Engineer: The target is a TPM domain-containing protein from Christiangramia.

Target sequence: MQLKSKITSIILCFILAITAAAQEEKNRAFWVHEDQVKPSMMMEYEKASKDLVSACKDNNVKDIQWSVASMDDGTYLSITPIENLSDIQDMDFNDLKEKVGEESFNKMFENFNKCYDNHGDYVTILVPSLSYMPDGLTTNTPGQDYRVWHRMDVSPANMQKLQAKMKELKSLFASKKSKMHYRIYKSGFGNVGDYYVAVISAKDAMDYDTKSVENDKLLGEEGQKLFSDMFNYVDAYSVKRGGMRPDLSYSAVNEIANTSKE

Starting binder: MNYVFVIEVDDDIVKINAYDENDRDKAILTMRIPIKDADEEEIEDAVRDKLGLLELFGFSEEEIDELFDEVMEEVRS

This is the structural model for those sequences.
Amino acid sequence: MQLKSKITSIILCFILAITAAAQEEKNRAFWVHEDQVKPSMMMEYEKASKDLVSACKDNNVKDIQWSVASMDDGTYLSITPIENLSDIQDMDFNDLKEKVGEESFNKMFENFNKCYDNHGDYVTILVPSLSYMPDGLTTNTPGQDYRVWHRMDVSPANMQKLQAKMKELKSLFASKKSKMHYRIYKSGFGNVGDYYVAVISAKDAMDYDTKSVENDKLLGEEGQKLFSDMFNYVDAYSVKRGGMRPDLSYSAVNEIANTSKE
Amino acid sequence: MNYVFVIEVDDDIVKINAYDENDRDKAILTMRIPIKDADEEEIEDAVRDKLGLLELFGFSEEEIDELFDEVMEEVRS
């Protein structure tokens, strides 16, 4: 019978509510549309992207939003936070299509499609527990639109070991009070193979490189050993540089949207 | 739950697609879990890690456990 446990549960709820304020921030999912734009088509892609943003603004589109990152290698990411599968199902331009008509809508997207031969959609997961952001977790800091992406591919056999090393790395950064803050994203869905990406925001390339050199010195031999140990569990490592593109990004303007989280 | 999961397993990969039960032509979500050269425990850990992410989308622990059991049944068959 549950009468005794019901009373106990009420008391535990008060206690749990108090302790819940100290818990780590929850993982967050993002939908990513990635276009690998051909170098010869980047200007055409940018124009198509700006035309799309303008069309959404002119038509007061409210059913979709996105943030763009452009990487120096011609990779463009359109990124939208998601909380459920219906967010993915609703990830379309139906409002725009109804407002400009199907023919105009299709032409707009034909202009994108000619700019790449490879593209895809996937879900990536922001993992606060592996991230080092001592001033609070954020994906957007004013004046810090430069991005460096450190990708680490991992096999199933090494995933837990890599996670353990990333926790050790976070602890080392914290103990040294490193000024190089980073967010960790992990592979969610739509990918082939698994990865972690460390994302660092900076003002520009010089700011990033300066912080990187200073951080290497700060971490010293202890850092060098830990990175070496961590890379024993990494199948492939790559770096991409680029930045956020507010000029290619869109959100509907209203008070509720302006207070929304990222 | 209005979703259907379709499980396909070969020697190299576990593939799981989520569909709207009323739209079986387009996957909402795809999971591709490499299993080449992995032992059964490693496969179980990888599958559980990937399926566990569905909690972010409101799936219950019971629903995830049921899907896990279905996936591992296919892996072992």
């Amino acid at each position: 019978m549950q009468l005794k446990s019901k009373i106990t549960s009420i008391i535990l709820c008060f206690i749990l509510a108090i302790t819940a304020a100290a818990q780590e921030e929850k993982n967050r999912a993002f939908w990513v549309h990635e276009d690998q734009v051909k170098p010869s088509m980047m200007m055409e892609y940018e124009k198509a992207s700006k035309d799309l943003v303008s069309a959404c603004k002119d038509n007061n589109v409210k059913d979709i939003q996105w943030s763009v990152a452009s990487m120096d290698d011609g990779t463009y990411l359109s990124i939208t936070p998601i909380e459920n599968l219906s967010d993915i199902q609703d990830m379309d331009f139906n409002d725009l299509k109804e407002k400009v008509g199907e023919e105009s809508f299709n032409k707009m997207f034909e202009n994108f499609n000619k700019c790449y031969d490879n593209h895809g959609d996937y879900v990536t997961i922001l993992v606060p527990s592996l991230s080092y952001m001592p001033d609070g977790l954020t994906t957007n800091t004013p004046g810090q639109d430069y991005r460096v992406w450190h990708r680490m591919d991992v096999s199933p056999a090494n995933m837990q070991k890599l996670q353990a090393k990333m926790k050790e790395l976070k602890s080392l950064f914290a103990s040294k009070k490193s000024k190089m803050h980073y967010r960790i994203y992990k592979s969610g869905f739509g990918n082939v193979g698994d990865y972690y990406v460390a994302v660092i925001s900076a003002k520009d390339a010089m700011d990033y490189d300066t912080k990187s050199v200073e951080n290497d010195k700060l971490l010293g031999e202890e850092g060098q050993k830990l990175f070496s140990d961590m890379f024993n569990y990494v199948d492939a490592y790559s770096v991409k540089r680029g930045g956020m593109r507010p000029d290619l990004s869109y959100s509907a303007v209203n008070e509720i949207a302006n207070t929304s989280k990222e | 739950m209005n979703y259907v999961f379709v499980i396909e397993v070969d020697d190299d990969i576990v593939k799981i697609n989520a569909y709207d039960e009323n739209d079986r032509d387009k996957a909402i979500l795809t999971m591709r879990i490499p299993i080449k050269d992995a032992d059964e425990e490693e496969i179980e850990d990888a599958v559980r890690d990937k399926l566990g992410l569905l909690e972010l989308f409101g799936f219950s622990e019971e629903e995830i456990d049921e899907l896990f059991d279905e996936v591992m049944e296919e892996v072992r068959s």

Analyst: All structures and outcomes here are computed predictions, unverified by measurement.

Engineer: What consequence do binder changes D20E, D49E and L54R have for binding?

Analyst: Predicted binding becomes far weaker, with no reliable pose. In the starting binder, D20 hydrogen-bonds to target Q89, D49 forms a salt bridge with target K186, and L54 rests against target F189. Arginine may suit that hydrophobic contact poorly, though lengthening either acid could also matter.

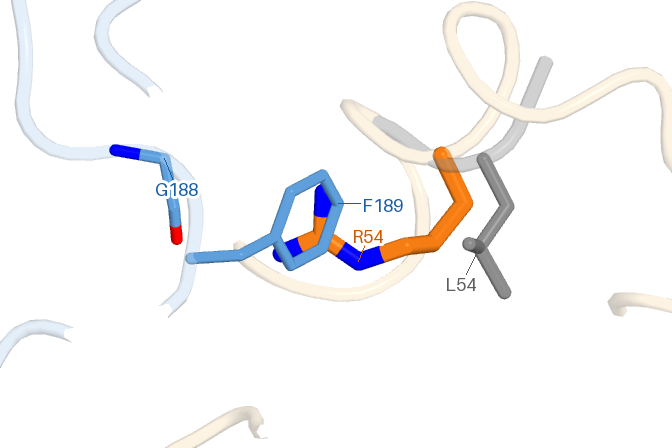
Binder L54R is overlaid near target G188 and F189, with the old side chain gray, the new one orange and target residues blue. Here and below, any dashes link polar atoms that lie close in one sampled model; some don't hold up in repeat predictions, and the text doesn't count them.

Engineer: Weaker or stronger: the binder with P34V, F57Q and F59L?

Analyst: Far weaker in the model, which cannot place it confidently. Binder P34 only grazes the target, but helix residue F57 contacts target A29, I82 through L85, and F189, while loop residue F59 meets target L85. Polar glutamine probably covers this largely hydrophobic patch badly.

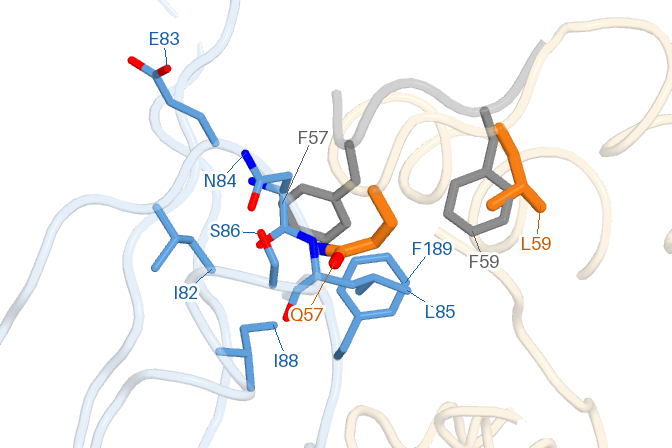
Binder F57Q and F59L are shown near target I82, L85 and F189.

Engineer: What is the net effect of M1R, I28V and L53N?

Analyst: A predicted gain, with a shifted pose. Binder M1 has no steady contact, whereas R1 lies against target S86, hydrogen-bonds to Q89 and pairs with acidic D90. Binder V28 retains isoleucine's contacts with target L85, I88 and Q89. In the helix, N53 keeps leucine's packing on target I125 and F189, loses G188 and adds a hydrogen bond to K186. The new polar contacts plausibly help, though no change is isolated. This mutant becomes the working design.

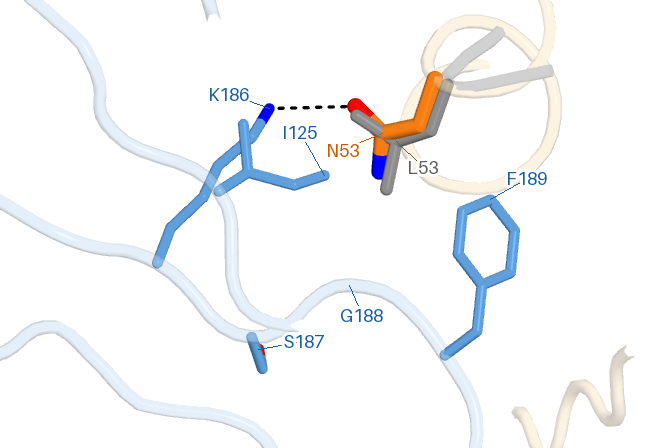
Binder L53N is shown beside target I125, K186 and F189.

Engineer: Briefly: T30V, P34R and F57L, and binding?

Analyst: Predicted binding is greatly impaired, and the pose is uncertain. In the working design, T30 on the third strand makes a backbone hydrogen bond with target G190, which valine could also make. Binder P34 is peripheral, and leucine at 57 stays hydrophobic. The contacts single out no cause.

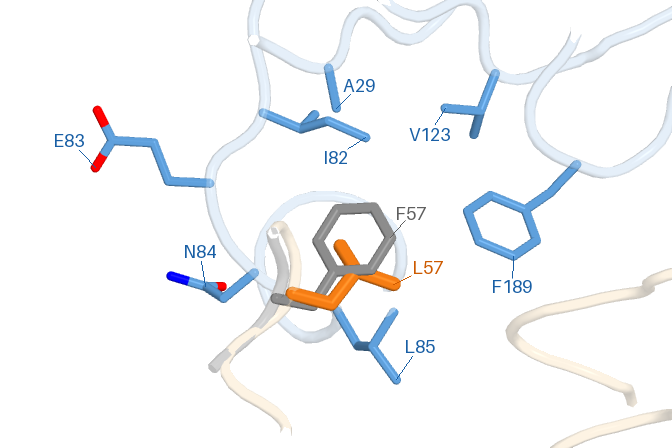
Binder F57L is shown near target A29, L85 and F189.

Engineer: What do P34K, D49E and F57L do to binding?

Analyst: It is predicted to become far weaker, without a dependable pose. Binder D49E could disturb the salt bridge to target K186. This mutant also shares F57L and a positive charge at binder position 34 with the previous one, so blame remains unclear.

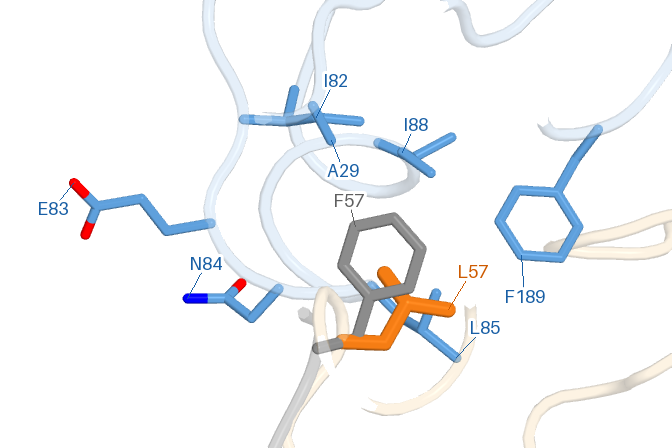
Binder F57L is shown near target I82, L85 and F189.

Engineer: Weaker or stronger with R1Y, V28F and K50H?

Analyst: Much weaker, the model predicts, and no clear pose emerges. Tyrosine cannot replace binder R1's salt bridge to target D90. Histidine probably cannot reproduce binder K50's salt bridge to target D194 and hydrogen bond to the G188 backbone. Phenylalanine at binder position 28 may also crowd target L85 and I88.

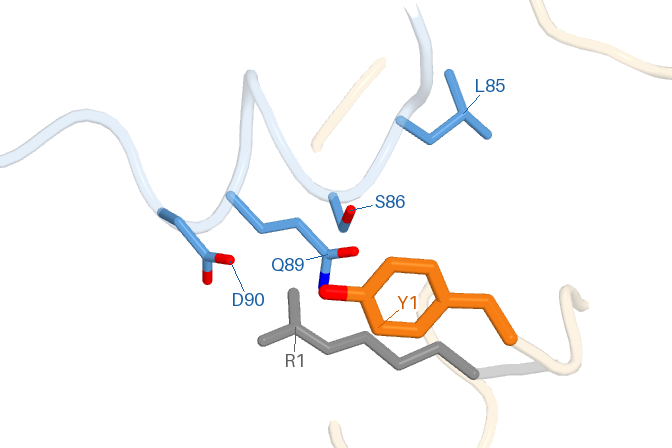
Binder R1Y is shown near target S86, Q89 and D90.

Engineer: What is the net effect of P34M, D49Q and F59M?

Analyst: A predicted loss. Binder residue 34 stays marginal. Neutral Q49 gives up the salt bridge to target K186, instead touching M159 and hydrogen-bonding to Q163. Binder M59 lacks phenylalanine's steady contact with target L85. The lost contacts apparently outweigh the new ones.

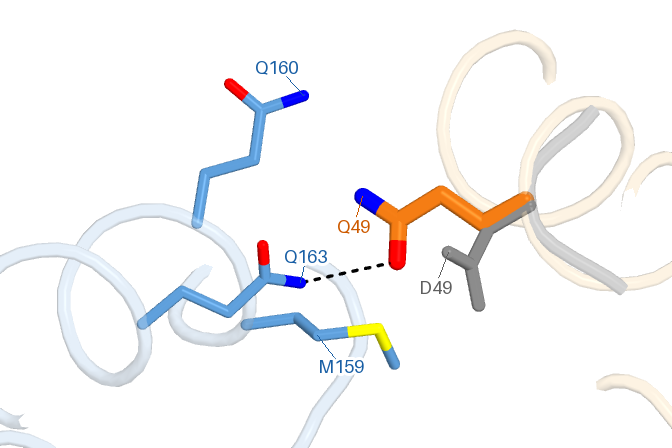
Binder D49Q is shown beside target M159, Q160 and Q163.

Engineer: How do R1Q, A46V and L56K affect binding?

Analyst: They sharply impair predicted binding and leave the pose unresolved. Glutamine removes the charge facing target D90. Binder A46 sits against target P156, where valine may be too bulky, and lysine puts a charge where binder L56 meets target N27 and I125.

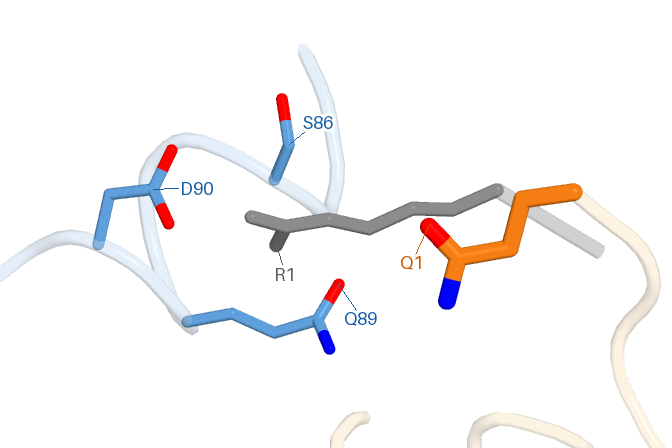
Binder R1Q is shown near target S86, Q89 and D90.

Engineer: What consequence do P34W, N53G and L56N have?

Analyst: Modelled binding becomes far weaker. Binder W34 finds no steady partner. Binder G53 loses asparagine's contacts with target K186 and I125 and only brushes F189, while N56 keeps target N27 but also loses I125. Uncovering that hydrophobic residue is a likely cost, and glycine may loosen the helix.

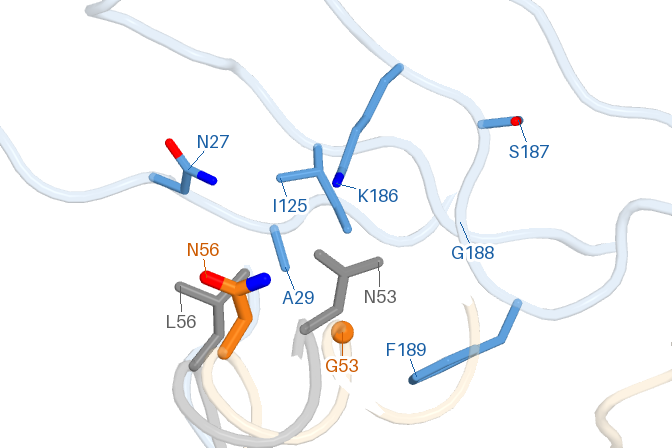
Binder L56N and N53G are shown near target N27, I125, K186 and F189.

Engineer: Weaker or stronger with Y3M, E42W and L54I?

Analyst: Far weaker by prediction, with no trustworthy placement. Binder Y3, on the first strand, packs against target L85 and hydrogen-bonds to Q89, and methionine lacks its ring and hydroxyl. The other changes reshape helix residues touching target A157 and F189, so any of them could contribute.

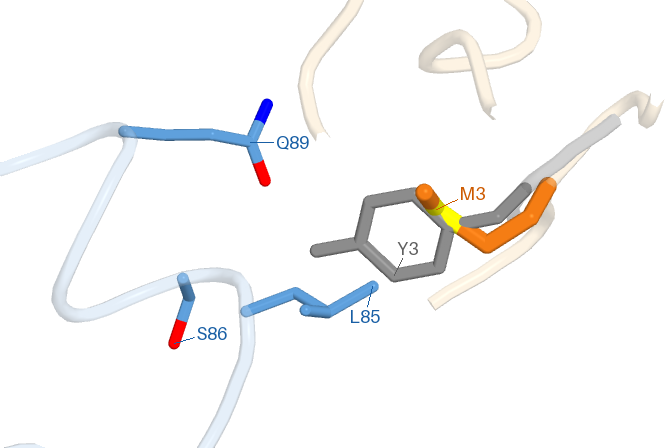
Binder Y3M is shown near target L85, S86 and Q89.

Engineer: What is the net effect of R32Y, A38L and F57L?

Analyst: A predicted gain, and the pose shifts. Binder R32 and A38 have no steady contacts in the working design. Now Y32 lies along target G190, N191 and V192, and loop residue L38 reaches target P156. Binder L57 touches fewer residues than phenylalanine but keeps target I82, L85 and F189, adding a backbone hydrogen bond with L85. Binder D49 loses its salt bridge, and E42 its contact with target A157.

The added packing may compensate. F57L also appears in two much poorer mutants, so its companions evidently matter. All three changes enter the working design.

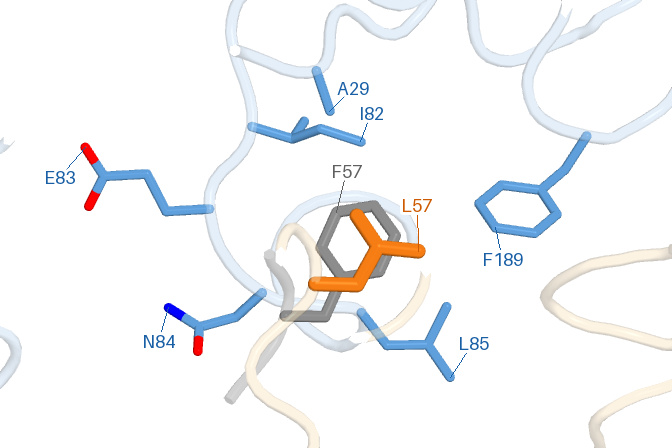
Binder F57L is shown beside target I82, L85 and F189.

Engineer: Briefly: I7L, V28F and K50A, and binding?

Analyst: A severe predicted impairment, with no convincing pose. Binder I7 has no steady target contact. Alanine removes binder K50's side-chain links to target G188 and D194, and phenylalanine may again overfill valine's place against target L85, I88 and Q89.

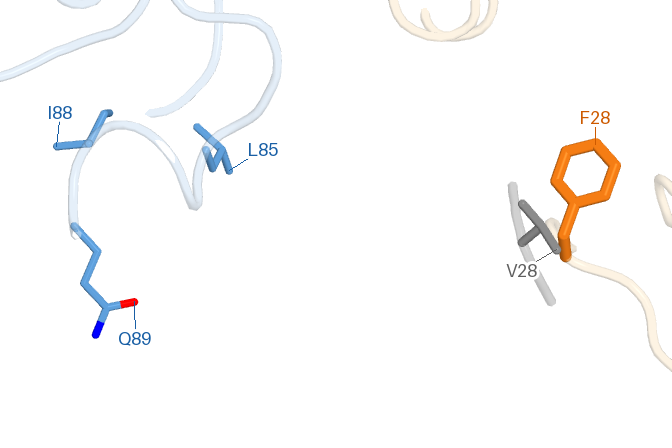
Binder V28F is shown near target L85, I88 and Q89.

Engineer: What do R1K, E8L and L29Y do to binding?

Analyst: Predicted binding becomes much weaker, and the placement is unreliable. Lysine keeps the charge but may miss arginine's combined contacts with target Q89 and D90. Binder E8 lacks a steady partner, while L29 fits against target L85 and F189, where tyrosine could be too large.

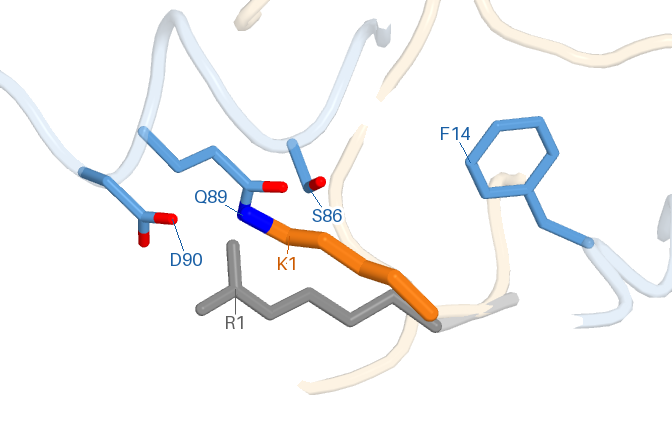
Binder R1K is shown near target S86, Q89 and D90.

Engineer: Weaker or stronger with N2M, D10M and L57K?

Analyst: Far weaker in the model, with no settled pose. Of these binder residues, only L57 steadily touches the target. A charge against target I82, L85 and F189 is the likeliest problem, consistent with the glutamine mutant at this position.

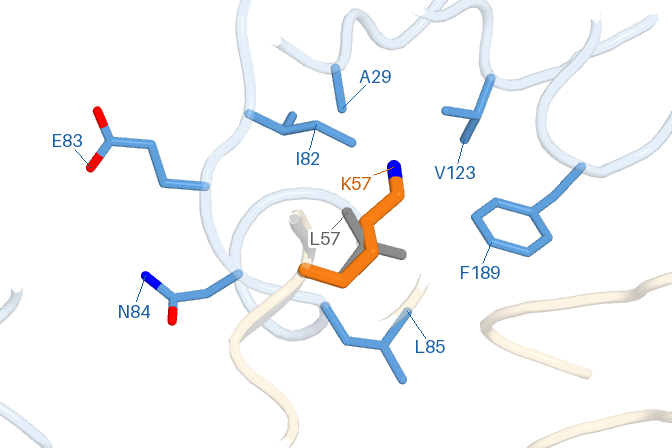
Binder L57K is shown near target I82, L85 and F189.

Engineer: What is the net effect of Y32L, K50L and N53M?

Analyst: A large predicted loss, leaving the pose in doubt. The mutant removes the ring lying along target G190 to V192, the charge facing D194 and the amide bonding to K186. Hydrophobic side chains cannot replace those polar links, which may explain it.

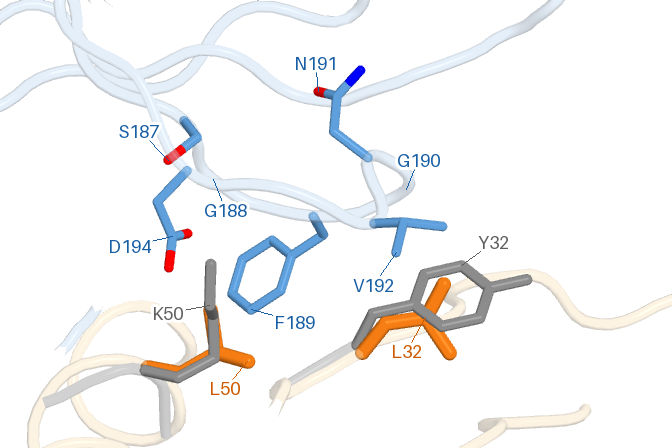
Binder Y32L and K50L are shown near target G188, V192 and D194.

Engineer: How do V4F, D10Q and E63Y affect binding?

Analyst: They have essentially no predicted effect. None of these binder positions steadily contacts the target before or after. Binder R1 gains a hydrogen bond to the target S86 backbone without evident benefit, and the working design stays.

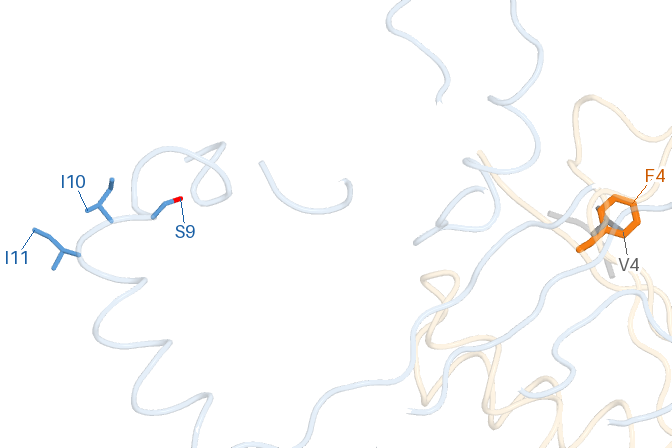
Binder V4F is shown with target S9, I10 and I11.

Engineer: What consequence do V4I, I13M and F59V have?

Analyst: Predicted binding becomes far weaker, with no credible pose. Binder V4 has no steady contact, and I13 only skims target V192. Valine at binder position 59 may fall short of target L85, echoing the contact lost with methionine.

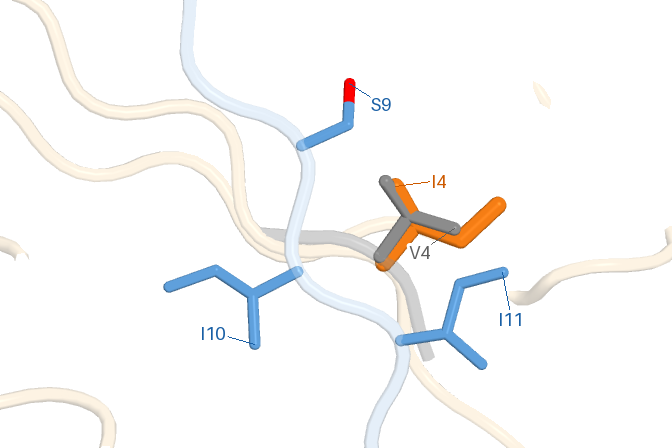
Binder V4I is shown with target S9, I10 and I11.

Engineer: Which design is best overall?

Analyst: The one carrying M1R, I28V, R32Y, A38L, L53N and F57L. Its predicted binding is far better than the starting binder's, with a confidently modelled interface.

Final binder: RNYVFVIEVDDDIVKINAYDENDRDKAVLTMYIPIKDLDEEEIEDAVRDKLGNLELLGFSEEEIDELFDEVMEEVRS

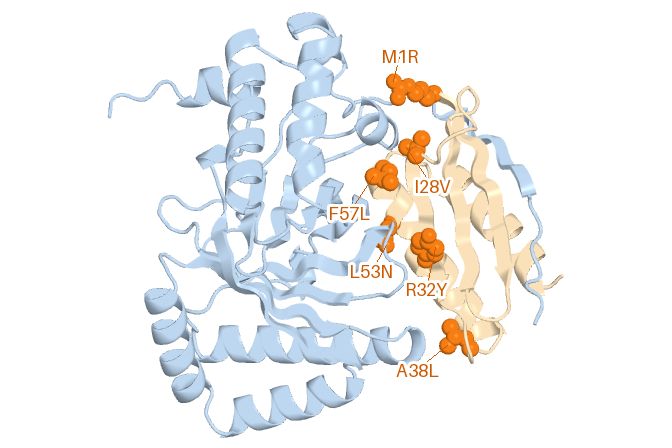
The final complex shows the target in pale blue, the binder in pale orange and changed side chains as orange spheres.

Engineer: What does this target want from a binder?

Analyst: The predictions favor hydrophobic coverage of target L85 and F189, using binder L29, M31, L54, F59 and leucine or phenylalanine at 57. Compact V28 meets target I88, and L56 covers target I125. Binder Y32 and L38 extend the packing to target V192 and P156.

Around that core, they favor matched polar partners: binder R1 for target D90, Y3 and D20 for target Q89, K50 for target D194, and N53 for target K186. Binder T30, L57 and G58 add backbone hydrogen bonds to target G190, L85 and E83, respectively.

They disfavor polar or charged side chains at binder positions 54, 56 and 57, aromatics at 28 and 29, and replacing R1, K50 or F59. Because the changes come in groups, each of these preferences is an inference.